The target is Orphan protein.

Target sequence: MRTKFFLLAVALCWVGSLAAHQLKSGVTTILFNERTGNIEIMHRFVLHDAEHAVGELFNKKQADIHTDEETRALFAAYVLEAFALQTADGQPLTLESVGYQVEGRDFWVYQEVAMPTALNGLRVKQKALQELWTEQQNLVNIERDDQVQSLQFNAQDDWLSVSF

Starting minibinder sequence: GLAEIIRLQMIIEVLEDQSPKHGFAYLASQKELKQIQASPERGTGAGQARMAELKAIIVESKKQLAKLRVKIEANEAKLEKAQAELAQ

A model of the two together, with the target as the first chain:
């Protein structure tokens, strides 16, 4: 029973990832890494969308995400501002930037924070790109204890929650 | 045909899903290495041992990212060809 349930959860994550490539979408993974004692956050956005967004958001006429470090830094900083985590009680988690990278057709942004000692839920906000494109769908996968919980953000969503 | 396009898209997605662990390790290790290099810890035995460990992580994660890039590019080329053939 647990093996079939785990395979179904993995299959659902794959379907969500495929949809992200075919739609205007982003995918964020929040991973509780017991080895490091950190919550690790990995954002993936479509590279062409990131380039377009920098042009629109910052009025940058020659945004070239492949060769221009300023364009990459602007998009990463934008993602950091659009994303937030809180405890179940609404206390902010102060996220540290780890960095960003272009890989293939994706833009990756990375953050981390030390895992609180007693964390029985998370409040999540993921607003990236939704002010530009109302069709933008942001999927957040929260991976803890070999289980995945998913939150789907549309333009009308603000804070969504999971319990542990 | 369409089945091949879907299969190639799924293969590319699986490969791209492997990138963040190596990308995170690469960037986090670079950040920590810079912090140690800019601190008095740089001159300690513990600091030098940690810097060596971080440099090894940087080399390995960069190597793994390069391998993924090659595989992704190869499958993207196949996908482009399959899409062109379907359009005809």
């Amino acid at each position: 029973m647990r093996t079939k349930f785990f395979l179904l959860a993995v299959a659902l994550c794959w379907v969500g990832s495929l949809a992200a490539h075919q739609l205007k979408s982003g995918v964020t993974t929040i991973l509780f890494n017991e080895r490091t004692g950190n919550i690790e956050i990995m954002h993936r956005f479509v590279l062409h969308d990131a380039e377009h967004a920098v042009g629109e958001l910052f009025n940058k006429k020659q945004a070239d995400i492949h060769t221009d470090e300023e364009t990459r830094a602007l998009f990463a900083a934008y993602v950091l501002e659009a994303f937030a985590l809180q405890t179940a009680d609404g206390q902010p988690l102060t996220l540290e930037s780890v960095g960003y990278q272009v890989e293939g057709r994706d833009f990756w942004v990375y953050q981390e924070v030390a895992m609180p000692t007693a964390l029985n839920g998370l409040r999540v906000k993921q607003k990236a790109l939704q002010e530009l494109w109302t069709e933008q769908q942001n999927l957040v996968n929260i991976e803890r204890d070999d289980q995945v919980q998913s939150l789907q953000f549309n333009a009308q969503d603000d804070w969504l929650s999971v319990s542990f | 045909g369409l089945a091949e396009i879907i299969r190639l898209q799924m293969i590319i997605e699986v490969l791209e899903d492997q990138s963040p662990k190596h990308g995170f390790a690469y960037l986090a290790s670079q950040k920590e290495l810079k912090q140690i290099q800019a601190s008095p810890e740089r001159g300690t035995g513990a600091g030098q041992a940690r810097m060596a460990e971080l440099k090894a992580i940087i080399v390995e994660s960069k190597k793994q990212l390069a391998k993924l890039r090659v595989k992704i590019e190869a499958n993207e080329a196949k996908l482009e060809k399959a899409q062109a053939e379907l359009a005809q």

Every structure and outcome described here reflects a computed view of the interface, not a laboratory measurement.

Round 1 tests E13W, in the binder's first helix, and in the predictions it appears to be neutral. The glutamate forms a salt bridge with target R44, on a strand. Tryptophan gives that up and instead rests against target H21, on a helix, and hydrogen bonds to it. One interaction plausibly makes up for the other. The starting sequence remains the working design, the best so far and the base for the next mutation.

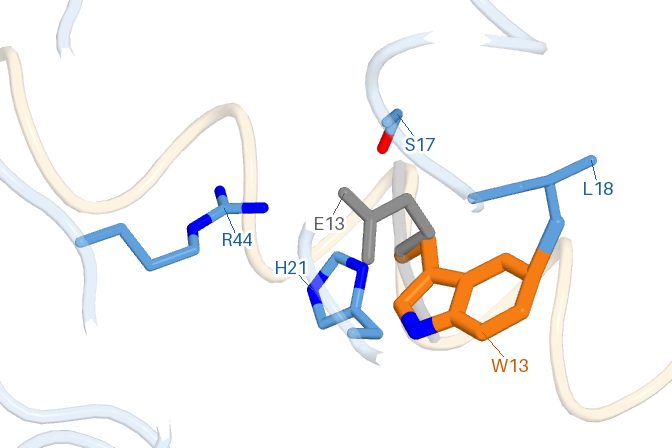
E13W is shown with the old side chain in gray, the new one in orange, and target S17, L18, H21 and R44 in blue. Only one of the repeated predictions is pictured each time, with dashes for its possible hydrogen bonds; some don't hold up in repeat predictions, and the text doesn't count them.

Round 2 tries E13M, and this variant is predicted to bind about as strongly as the working design. The salt bridge to target R44 is lost again, this time in exchange for a nonpolar contact with target L18. Since an acid, an aromatic ring and a flexible hydrophobic chain all find partners here, the position seems tolerant. The binder keeps E13.

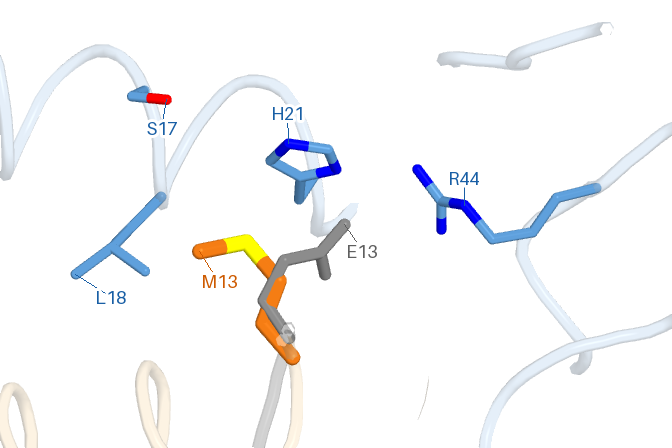
E13M is shown with target S17, L18, H21 and R44.

Round 3 makes L27H, further along the first helix, and predicted affinity improves. Leucine lies against target V98, G99, Y100 and Y110, all strand residues. Histidine keeps the packing with V98, G99 and Y110 while adding hydrogen bonds to target Q101 and the backbone of target Y100. Its ring can both cover a surface and pair with polar groups, which may suit this mixed patch, although one comparison cannot show that the hydrogen bonds cause the gain. L27H enters the working design.

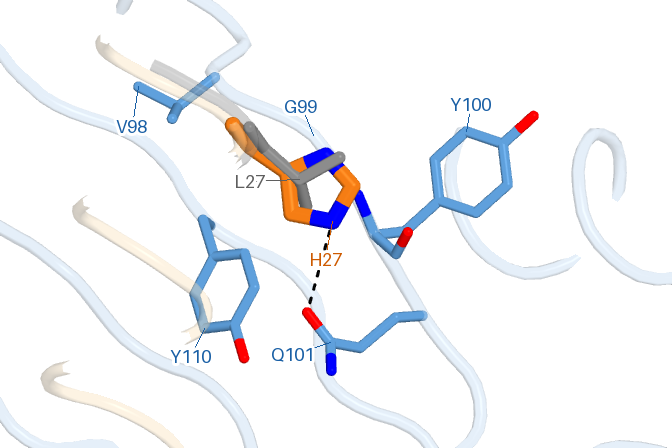
L27H is shown with target V98, G99, Y100, Q101 and Y110.

In round 4, the L65H variant shows essentially unchanged binding in the model. This position is in the binder's second helix, where leucine only grazes target Q101 and E103. Histidine makes fuller contact with E103, and the binder settles differently on the target: binder K21 gains a salt bridge to target E143, while binder H27 loses its packing against target G99. The gains and losses may offset each other, and the mutation is set aside.

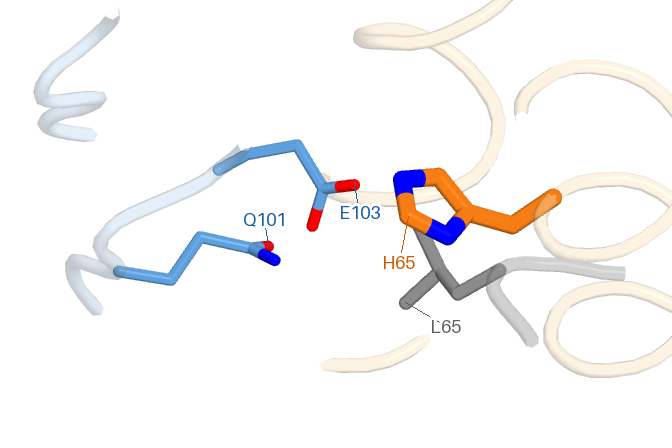
L65H is shown beside target Q101 and E103.

Round 5 introduces E16K in the first helix, which according to the predictions boosts binding. The glutamate hydrogen bonds to target H21 but sits near another negative charge, D106 in a target loop. Lysine forms a salt bridge with D106 and lies against both it and target R44. Elsewhere, binder E76 gains packing against target R105, and binder E80 gains a salt bridge to it. Turning repulsion from D106 into attraction is the likely benefit, apparently enough to outweigh placing lysine near the positive R44. E16K joins L27H in the working design.

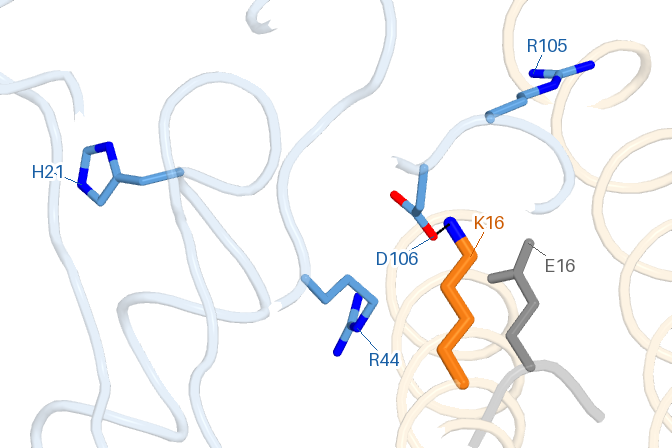
E16K is shown with target H21, R44, R105 and D106.

Round 6 tests H27F, and the variant is expected to bind about as well as the working design. In the current complex, histidine contacts target V98, G99, Q101 and Y110 and hydrogen bonds to Q101. Phenylalanine cannot make that bond, but it covers the same residues plus target Y100, and binder K21 picks up a contact with target L31. The hydrogen bond therefore looks dispensable, at least with this much packing. H27 stays.

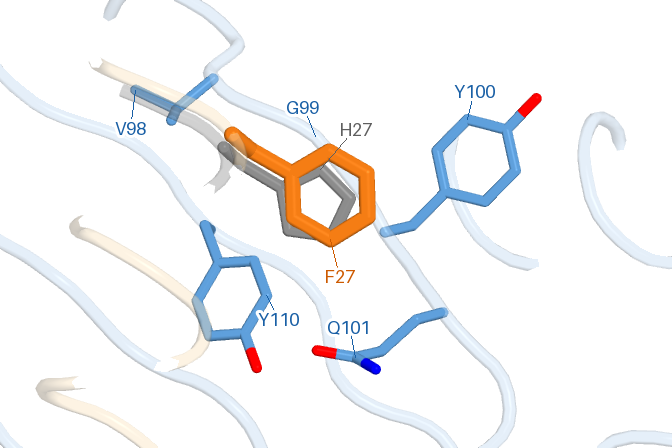
H27F is shown against target V98, G99, Y100, Q101 and Y110.

Round 7 brings G23R, in the first helix, and computed affinity holds level. Glycine has no side chain and only brushes target Q101 and Y110. Arginine hydrogen bonds to Q101, forms a salt bridge with target E103 and lies along target W108 and Y110. Binder P20 and K31 also gain contacts with target T29 and V98, respectively, but binder H27 loses its packing with V98 and binder E76 its packing with target R105. Those losses, and the cost of holding a long side chain still, may cancel the gains. The mutation is not kept.

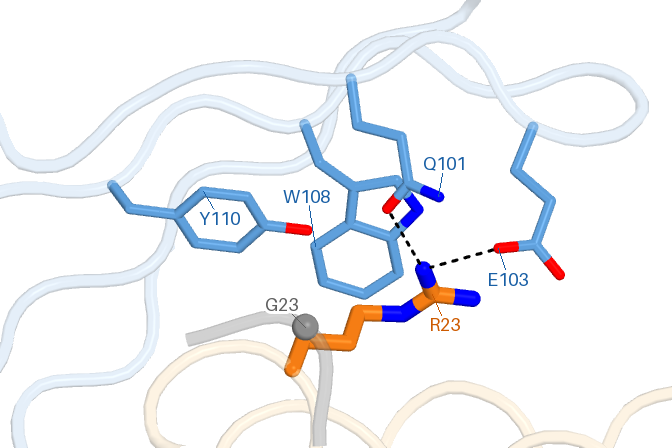
G23R is shown with target Q101, E103, W108 and Y110.

In round 8, the H27V variant shows no real change in predicted binding. Valine retains contact with target V98, G99 and Y110 but gives up both the packing and the hydrogen bond with target Q101. This complicates round 3: histidine outranks leucine there, yet two other nonpolar residues match histidine once E16K is present. Neither hydrogen bonding nor size accounts for the whole series, and the contacts leave leucine's lower standing unexplained. The working design keeps H27.

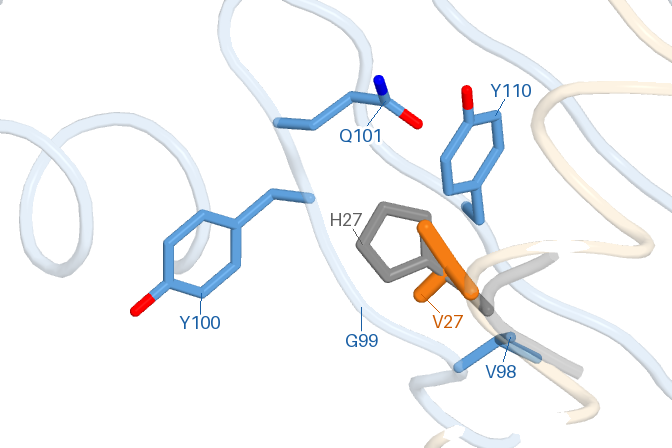
H27V is shown with target V98, G99, Y100, Q101 and Y110.

Round 9 places A49K in the second helix, where it appears neutral in the model. Neither alanine nor lysine makes a lasting contact with the target, so the added charge presumably has no partner to attract or repel. The working design is unchanged.

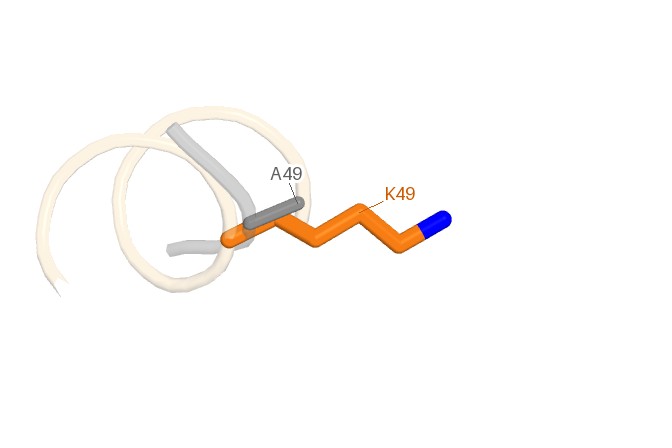
A49K is shown with no target residue near enough to draw.

Round 10 tries F24N in the first helix, and this variant is predicted to bind far less strongly than the working design. Phenylalanine spans target E40, M42, V98, Y110 and E112, a broad patch of strand surface. Asparagine still touches E40, M42 and Y110 and adds a hydrogen bond to E40, but it loses V98 and E112, and the binder moves on the target. The large ring probably anchors the helix by burying nonpolar surface, a job that a small amide does poorly even when it finds a polar partner. F24 is retained.

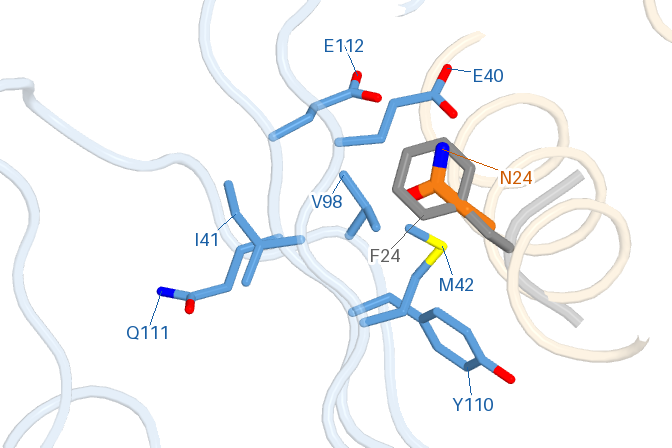
F24N is shown among target residues including E40, M42, V98, Y110 and E112.

Round 11 makes K21Y, also in the first helix, and predicted affinity stays about the same. Lysine has only glancing contact with target M42 and E143. Tyrosine sets its ring against target L31 and M42 and hydrogen bonds to E143. That chemistry looks well matched to a hydrophobic patch with an acid beside it, and the contacts do not explain why no gain follows. K21 stays.

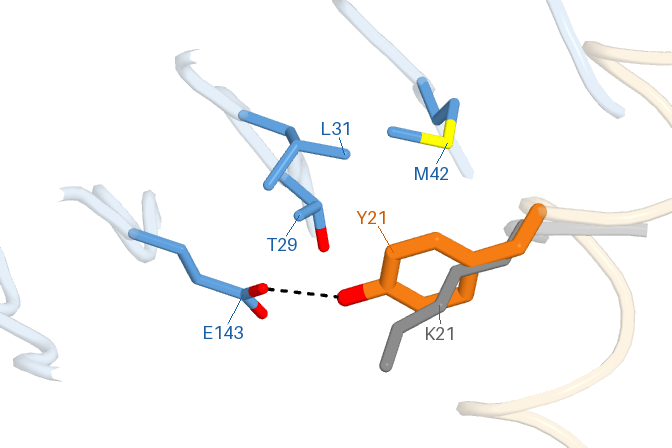
K21Y is shown with target T29, L31, M42 and E143.

In round 12, the K31R variant shows much the same modelled binding as the working design. This first-helix lysine hydrogen bonds to the backbone of target S97. Arginine preserves that bond and adds packing with target V98 and a salt bridge to target E112. Charged groups must shed water to pair up, which may be why the extra bridge yields no clear return. The mutation is not carried forward.

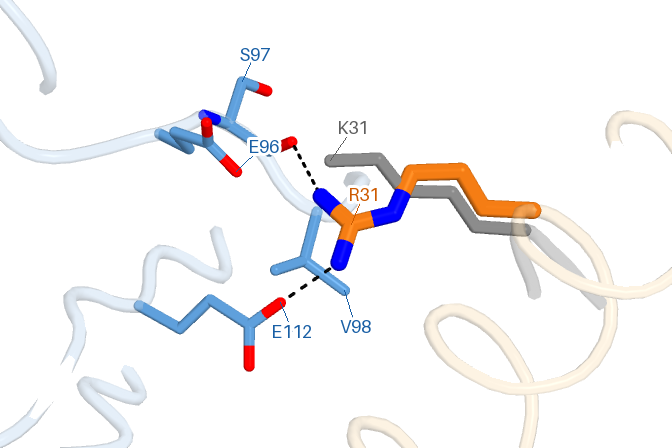
K31R is shown beside target E96, S97, V98 and E112.

Round 13 tests K16L, which in the predictions appears to compromise binding. Leucine removes the positive charge near target R44, but it also loses the salt bridge to target D106 and the packing against both residues, leaving only faint contacts. Binder H27 regains its hydrogen bond to the backbone of target Y100, without rescuing the variant. Lysine now outranks both an acidic and a neutral residue here, suggesting that its pairing with D106 contributes something beyond relief from repulsion. K16 remains.

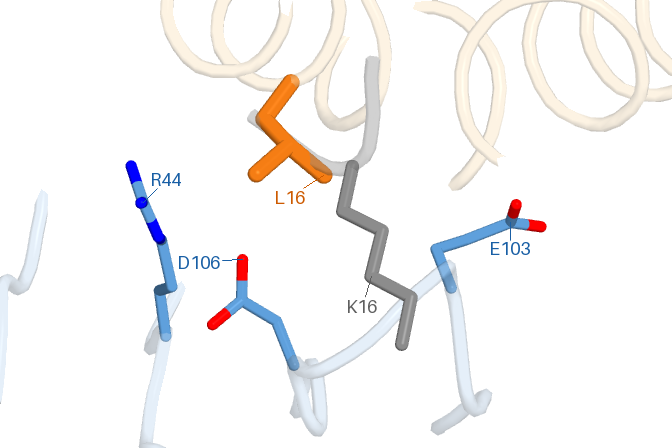
K16L is shown with target R44, E103 and D106.

Round 14 tries E76Y in the second helix, and the variant is computed to bind about as strongly as the working design. Glutamate both lies against target R105, a loop residue, and forms a salt bridge with it. Tyrosine keeps only the packing. Aromatic rings often sit favorably against arginine, so this may be an even trade, or the bridge may simply contribute little. E76 is kept.

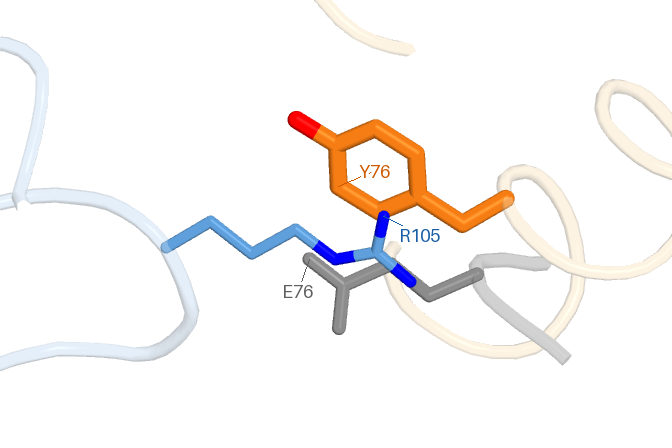
E76Y is shown next to target R105.

Round 15 makes P20G in the first helix, and predicted affinity improves greatly. Proline presses against target M42 and W108, whereas glycine only skims those residues and target Y110. Binder D17 also loses its salt bridge to target R44 and ends up near the similarly charged target E143. These contacts do not explain the gain. Proline lacks the backbone NH used in helical hydrogen bonding, so its removal might relieve strain, or the smaller residue might let the helix sit more comfortably. Both ideas are conjecture, especially as glycine is itself a poor helix former. P20G joins the working design.

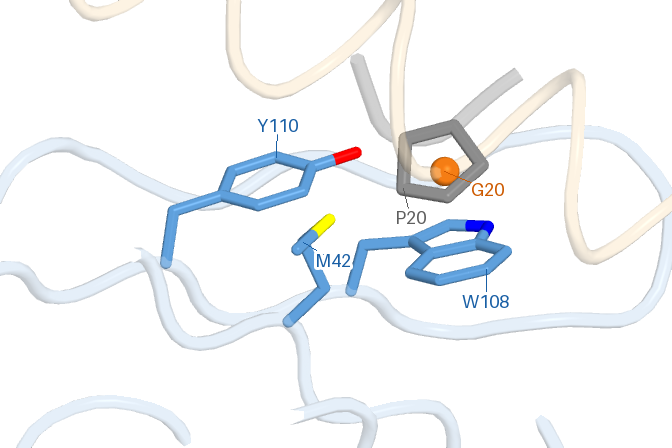
P20G is shown with target M42, W108 and Y110.

In round 16, the K31V variant shows essentially unchanged binding in the predictions. Valine loses the hydrogen bond to the backbone of target S97 and scarcely reaches target V98. Since neither adding contacts with arginine nor removing them with valine makes a clear difference, position 31 probably contributes little. K31 stays.

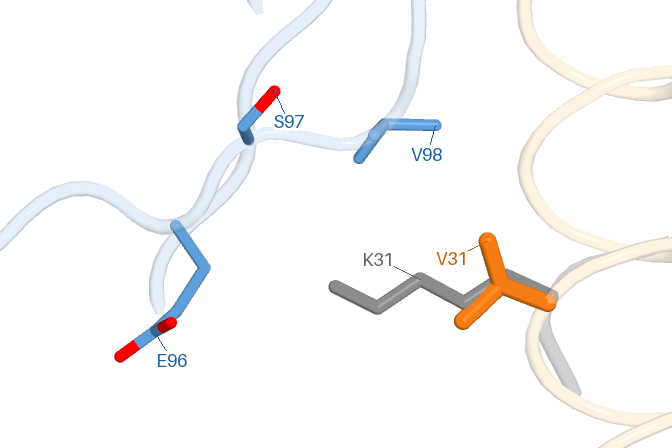
K31V is shown with target E96, S97 and V98.

The best design overall is E16K/P20G/L27H. It is predicted to bind far better than the starting design, and its interface is modelled with confidence.

Final sequence: GLAEIIRLQMIIEVLKDQSGKHGFAYHASQKELKQIQASPERGTGAGQARMAELKAIIVESKKQLAKLRVKIEANEAKLEKAQAELAQ

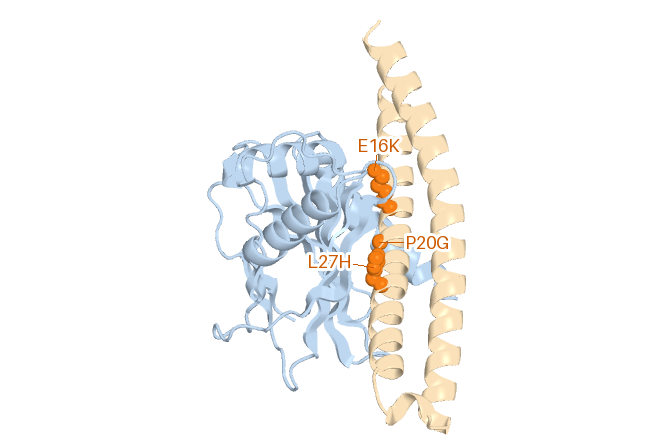
The whole final complex is shown with the target in pale blue, the binder in pale orange, and the E16K/P20G/L27H changes as orange spheres.

For this target, the predictions favor a binder that lays a helix across the strand surface around target M42, V98 and Y110. Binder position 24 appears to anchor that helix and is best kept large and aromatic, as phenylalanine. Position 16 favors a positive side chain able to reach target D106, and position 20 strongly favors glycine over proline. At position 27, histidine, phenylalanine and valine serve about equally over target V98, G99 and Y110. The second helix supplies complementary charges, with binder R69 facing target E103 and binder E76 and E80 facing target R105, though tyrosine does as well at position 76.

The predictions argue against a small polar residue such as asparagine at binder position 24, proline at 20, glutamate or leucine at 16, and leucine at 27. Binder positions 13, 21, 23, 31, 49 and 65 tolerate the substitutions tried, but even those that add contacts bring no clear gain in predicted binding.